Student: The target is an acyl-CoA thioester hydrolase from Rubritalea: MKEFPVYERRVQFCDTDMARIVHFSKVLCMVEEAEHALLHDIGVPAVDRDGGFPKVHVEIDYRSPLRYRDIAAIQFRLLEVGSKSLSYGFRIYVGERLAAEGRITTVLIDMEGKSRVISDEWRQTLSEYVADWEDVGQLGA
The starting binder is a nanobody, numbered sequentially along its chain: QVQLVESGGGLVQAGGSLRLSCAASGSNIGLFRSGWYRQAPGKQRELVAAIYRLSNPKYADSVKGRFTLSRDNAKNTVYLQMNSLKPEDTAVYYCNVQRLKNYWGQGTQVTVSS

Co-folded model of the target and the binder:
């Protein structure tokens, strides 16, 4: 049984809309929860007093709906550590059913919003976690 | 760094019980998937039991009803209660925590004599 690291998140009523499914934008909020939980746990905070990692690119395919009380299993992988950027892949499952998949890219900025280079310390930490995108693309199969 | 310290292995007669413990540091064990794998001589490592943040634990078919996986978040520790042990359960048992990559304990030997 192949299982990749996941962040589990129960769908709340406030995530849903009149179609009785999770609003498309709330899916991205769930992905951000996973991103921040993993970064915080490894000591690379997504936001601190010196700046943060805002998203600059998002790709997402919605494969099937997420519904109230589903447990969203968010598989989230660091794919690349650039000079100033981080690229991630994600897949969201409910059980074995693929609900969504995609990629995000963030850029490190200072308090004035200017991009800056990721420190050698953070680069060393982050590089231990770089994963093959092919592994993320086949999660849950 | 994530570190996993395993304990509780040993020699036991068939039908007996053991409780394995895995104390984690450097990661909140309650946020991510964790569990136990085992590897018998000449065999591939196989999943024994996995525990999740919200989902019910999963068990290998060969251990269902005999093994119980639990977690104490306050102690950052995962436990595997192994009852009704059989010689076929003899293996090295490894604790595993999954974050952005897999972390493994050193392994603890479980030997079940017939």
């Amino acid at each position: 049984m192949k299982e990749f690291p996941v962040y589990e998140r129960r769908v709340q009523f406030c995530d849903t809309d009149m179609a009785r499914i999770v609003h498309f934008s709330k899916v991205l909020c769930m992905v951000e929860e996973a991103e921040h939980a993993l970064l915080h746990d490894i000591g690379v905070p997504a936001v601190d007093r010196d700046g943060g990692f805002p998203k600059v690119h998002v790709e997402i395919d919605y494969r099937s709906p997420l519904r109230y009380r589903d447990i969203a299993a968010i598989q989230f992988r660091l794919l690349e550590v650039g000079s100033k950027s981080l690229s991630y892949g994600f897949r969201i499952y409910v059980g074995e059913r693929l609900a969504a998949e995609g990629r995000i890219t963030t850029v490190l900025i200072d308090m004035e919003g200017k991009s800056r280079v990721i420190s050698d310390e953070w680069r060393q930490t982050l590089s231990e976690y770089v994963a093959d995108w092919e592994d993320v693309g086949q999660l849950g199969a | 760094q994530v570190q996993l310290v395993e304990s509780g292995g040993g020699l036991v007669q068939a039908g007996g019980s053991l409780r394995l413990s895995c104390a984690a540091s450097g990661s909140n064990i309650g946020l991510f998937r964790s569990g136990w794998y085992r590897q018998a001589p000449g065999k591939q490592r196989e999943l024994v039991a996995a525990i999740y943040r919200l989902s019910n634990p999963k068990y290998a078919d060969s251990v269902k009803g005999r093994f119980t996986l639990s977690r104490d978040n306050a102690k950052n520790t995962v436990y595997l209660q192994m009852n009704s042990l059989k010689p076929e359960d003899t293996a090295v048992y490894y604790c595993n925590v999954q974050r952005l990559k897999n972390y493994w304990g050193q392994g603890t030997q479980v030997t079940v004599s017939s």
Which site are we considering?

Tutor: It includes the target's N-terminal residues, a strand from V6 to R10, helical residues from E33 to I42, and helical E128 and Y129. Every structure and binding verdict here is predicted, not measured. Each step changes the best design so far, which we call the template. The starting nanobody has no reliable pose, so its residues have no known contacts.

Student: The first step pairs G26A in CDR1 with L100E in CDR3. Is this a predicted improvement over the template?

Tutor: No, it's a step backward. It adds a methyl group at one position and a negative charge at the other, but the pose stays uncertain and neither substitution can be singled out.

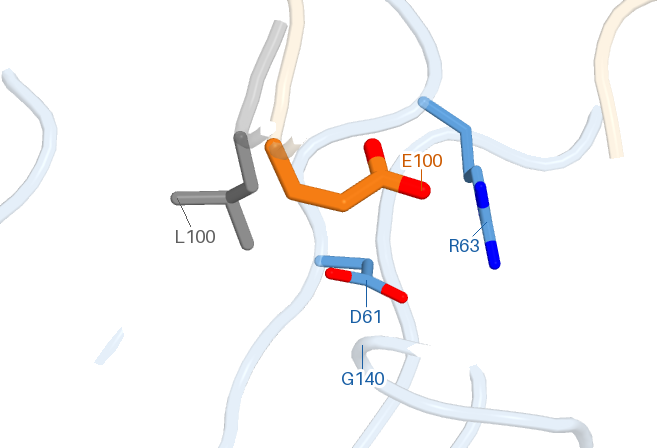
L100E with the old binder laid onto the new pose, showing the old side chain in gray, the new in orange, and target D61, R63 and G140 in blue. Throughout, dashed lines are the polar contacts of just the one model drawn; some don't hold up in repeat predictions, and the text doesn't count them.

Student: True or false: L54I in CDR2, together with L100K, strengthens predicted binding.

Tutor: False; it gets weaker. One leucine changes its branching and the other becomes positively charged, with no dependable interface to explain the result.

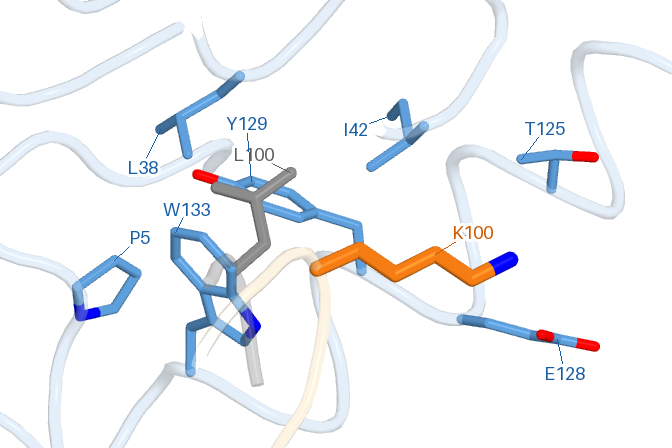
L100K with target residues including L38, I42 and Y129.

Student: Is predicted binding enhanced by R53E, a charge reversal in CDR2?

Tutor: No, diminished. The binder's placement remains unclear, so I can't name a partner for either charge.

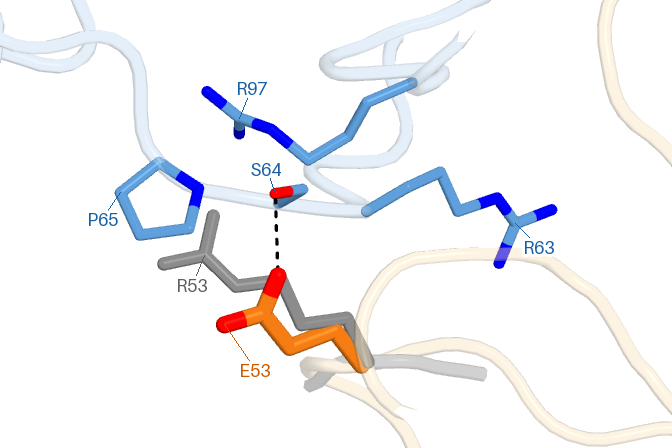
R53E near target R63, S64, P65 and R97, with the old binder laid onto the new pose.

Student: Is L54V with L100R expected to improve on the template?

Tutor: No, it's a setback, again without a settled pose. Every pair that puts a charge at binder position 100 has lost, although the accompanying substitutions could be responsible.

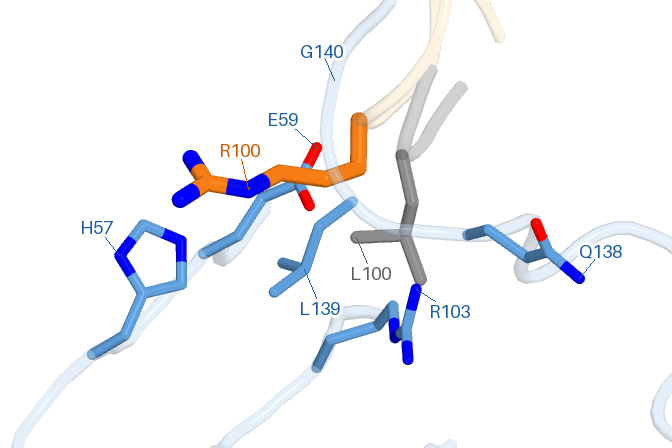
L100R near target H57, E59 and R103, with the old binder laid onto the new pose.

Student: True or false: R33Y in CDR1 strengthens modelled binding.

Tutor: False; it weakens. An aromatic ring replaces the flexible, charged arginine, and no convincing interface appears to tell us why that hurts.

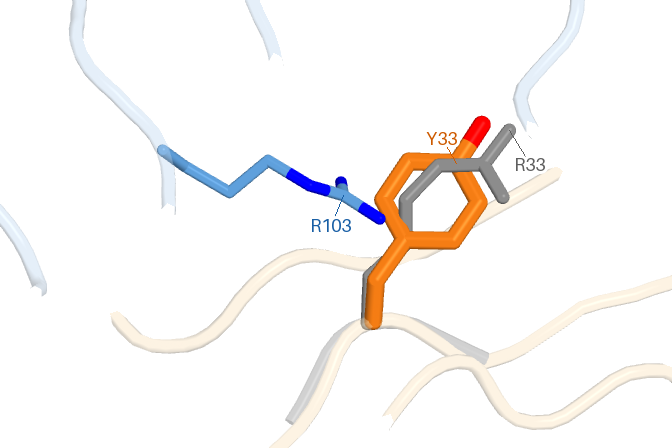
R33Y near target R103, with the old binder laid onto the new pose.

Student: Does R33Q combined with L54G enhance predicted binding?

Tutor: No, it reduces it. The pair removes a charge and a hydrophobic side chain, but the pose is too doubtful to assign blame.

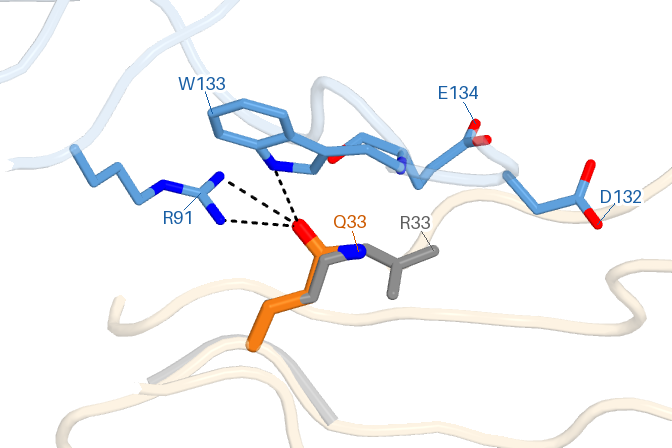
R33Q near target R91, D132, W133 and E134, with the old binder laid onto the new pose.

Student: Is S55V, in CDR2, a predicted improvement?

Tutor: No, it fares worse. Valine lacks serine's hydrogen-bonding hydroxyl, though without a trustworthy pose that is only a possible cause. The starting sequence remains the template.

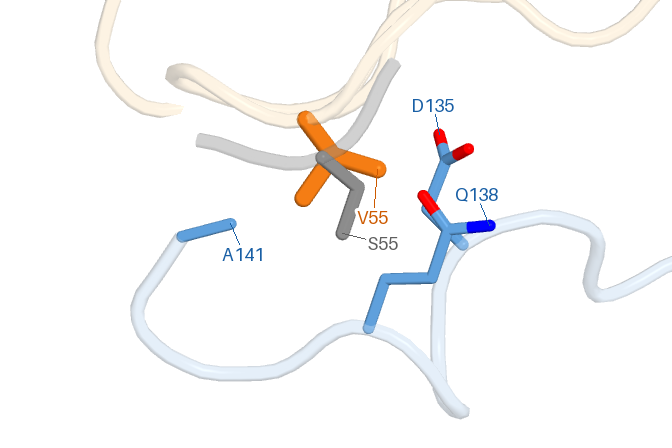
S55V near target D135, Q138 and A141, with the old binder laid onto the new pose.

Student: True or false: R99T in CDR3, another residue without known contacts, strengthens predicted binding.

Tutor: True, it improves, and a credible pose emerges. T99 only grazes target L38 and D41, while neighboring binder L100 settles against hydrophobic residues. The benefit probably comes from removing a long, charged side chain that obstructed this fit. R99T enters the template.

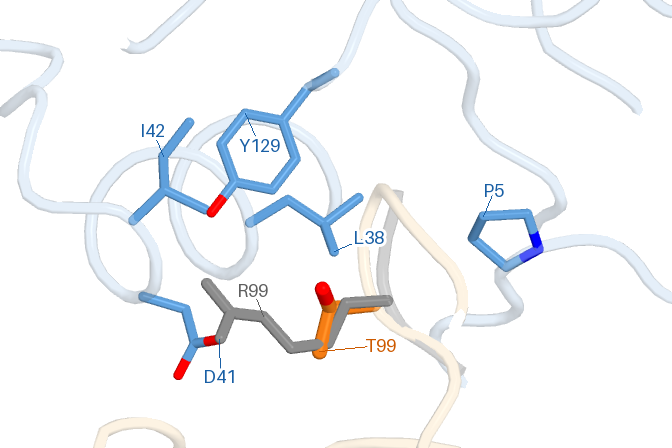
R99T with target P5, L38, D41, I42 and Y129.

Student: Binder L100 now nestles against target L38, I42 and Y129. Is predicted binding enhanced by L100K alone?

Tutor: No, sharply diminished, and the pose becomes unreliable. Those neighbors form an oily patch, where burying lysine's charge would likely be costly.

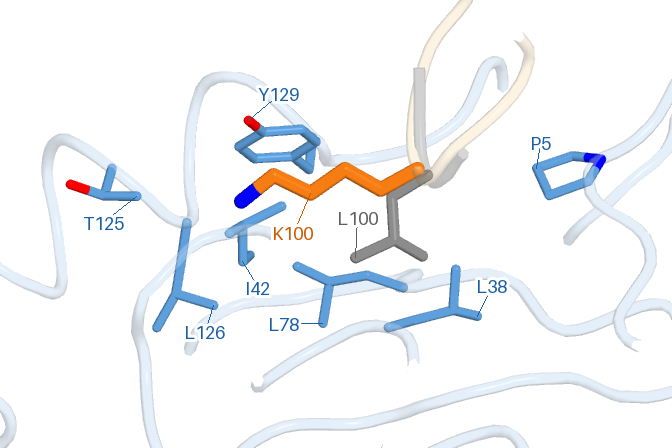
L100K laid onto the earlier design's pose, with target residues including L38, I42, L78 and Y129.

Student: In CDR3, Y103 both hydrogen-bonds to target Y129 and rests against it. Is Y103W expected to be an improvement?

Tutor: No, it's a step backward. Tryptophan still leans on Y129, without the hydrogen bond. Its larger ring may fit this spot poorly, though the contacts don't establish the cause.

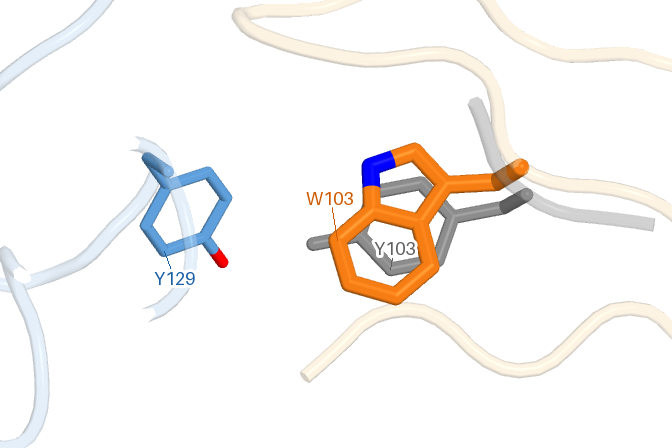
Y103W beside target Y129.

Student: Binder Y52 in CDR2 lies against target E8, and Q98 in CDR3 brushes E3, F4 and P5. True or false: Y52G with Q98A strengthens predicted binding.

Tutor: True, it improves. G52 makes only light contact with E8, and A98 with V6. Elsewhere, binder F32 gains packing against target Y7 and A37, while binder R53 gives up a hydrogen bond to Y7 and forms a salt bridge with E33. Trimming the side chains may let the loops seat better, but neither substitution can take the credit alone. Both join the template.

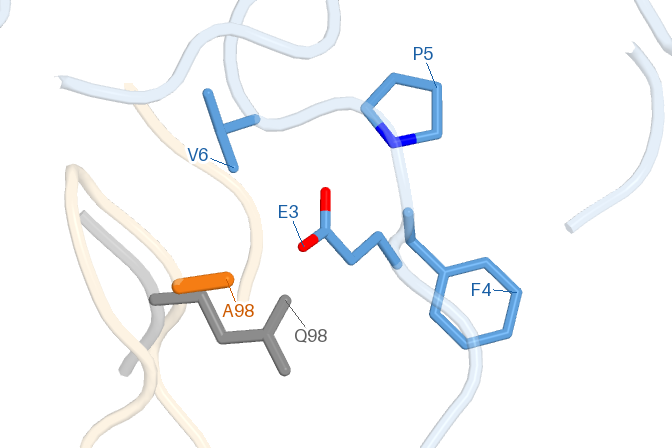
Q98A with target E3, F4, P5 and V6.

Student: In CDR3, K101 hydrogen-bonds to the backbone of target E128 and lies along Y129. Does K101Y enhance modelled binding?

Tutor: No, it falls greatly, and no dependable pose remains. Lysine's slender chain can pack against a ring while its amine reaches a backbone carbonyl. A rigid tyrosine probably cannot do both.

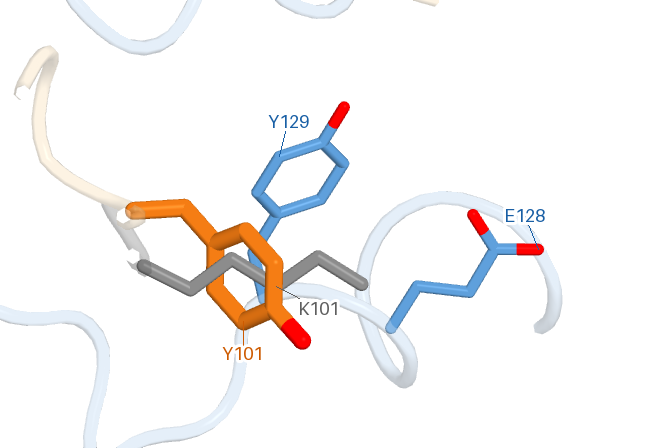
K101Y with target E128 and Y129.

Student: Binder R33 now rests on target F4. Is R33G a predicted improvement?

Tutor: No, it's a setback. G33 makes a backbone-to-backbone hydrogen bond with target P5, and binder F32, L47 and A50 pick up packing on V6, M1 and F4, respectively. However, F32 loses Y7, K101 stops packing on Y129, and the R53 salt bridge to E33 breaks. Arginine seems to hold the binder in a better position, so new contacts need not mean a net gain.

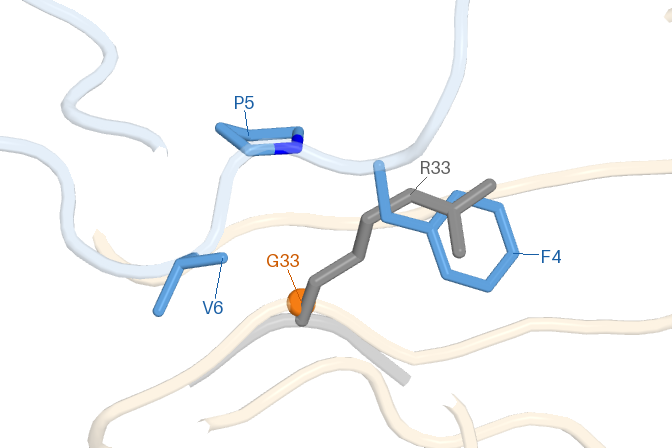
R33G with target F4, P5 and V6.

Student: In this template, binder Y103 hydrogen-bonds to target Y129. True or false: Y103H strengthens predicted binding.

Tutor: True, it improves, and H103 is carried forward. The contacts don't explain it: histidine only skims Y129, and binder L100 loses its packing on I42. Since tryptophan lost and histidine wins, a smaller ring may matter more than the hydrogen bond.

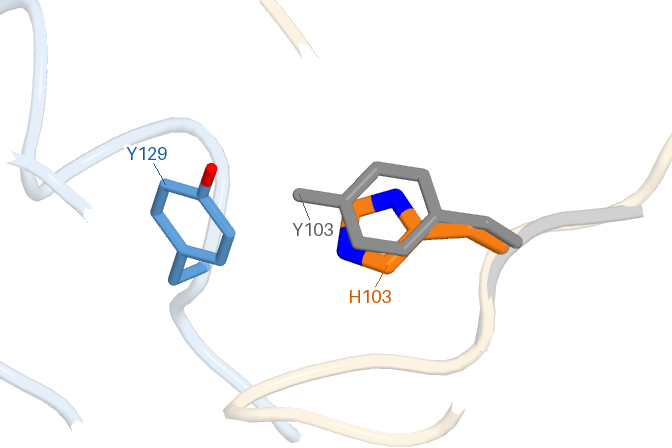
Y103H beside target Y129.

Student: Binder L100 now sits against target L38, F76 and Y129. Is predicted binding enhanced by L100D?

Tutor: No, greatly diminished, and the pose is no longer credible. As with lysine, the likely problem is a charge on a hydrophobic patch, whichever its sign.

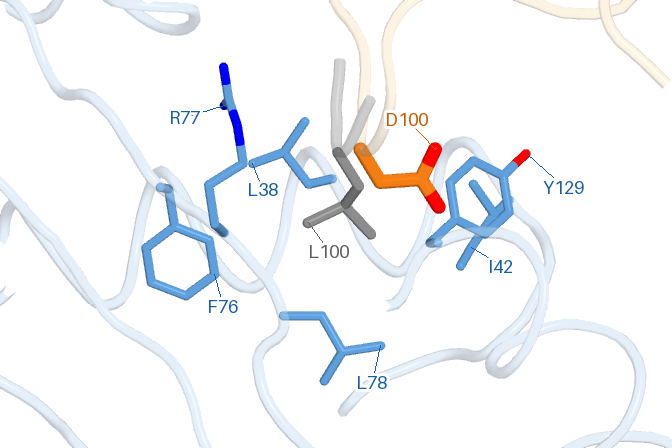
L100D laid onto the earlier design's pose, with target residues including L38, I42, F76 and Y129.

Student: Which design is best overall?

Tutor: The one carrying Y52G, Q98A, R99T and Y103H, which has a confidently modelled interface and is predicted to bind far better than the start: QVQLVESGGGLVQAGGSLRLSCAASGSNIGLFRSGWYRQAPGKQRELVAAIGRLSNPKYADSVKGRFTLSRDNAKNTVYLQMNSLKPEDTAVYYCNVATLKNHWGQGTQVTVSS

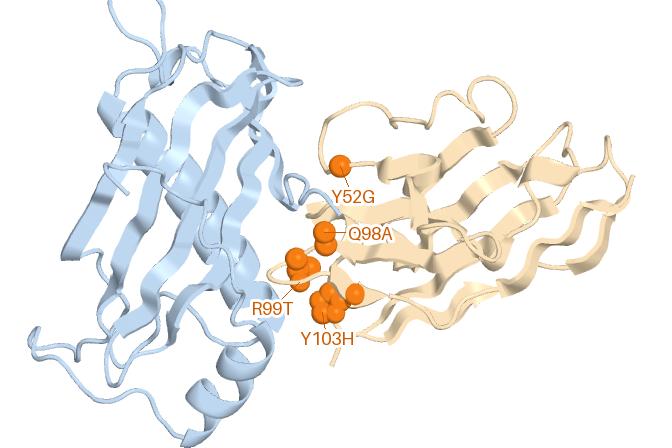
The whole final complex, with the target pale blue, the binder pale orange, and side chains that differ from the start as orange spheres.

Student: What does this target want from a binder?

Tutor: The predictions favor hydrophobic side chains at binder L100, against target L38, F76 and Y129, and at F32, against Y7, A37, L38 and D41. They also favor long, basic residues: K101 reaching E128's backbone and lying on Y129, R33 resting on F4, and R53 pairing with E33.

Around these, binder R53, L54 and S55 hydrogen-bond to target E8, and L54 packs along E8 to R10. R33's backbone bonds to V6, S27 and N28 bond to D41, and framework Y37 and R45 cover M1. Several of these, including F32, were never varied, so their importance is inferred from the pose alone.

Smaller residues are favored at 99 and 103, and at 52 and 98 as a pair. Avoid charge at 100, tyrosine at 101, tryptophan at 103, and stripping away the arginine at 33.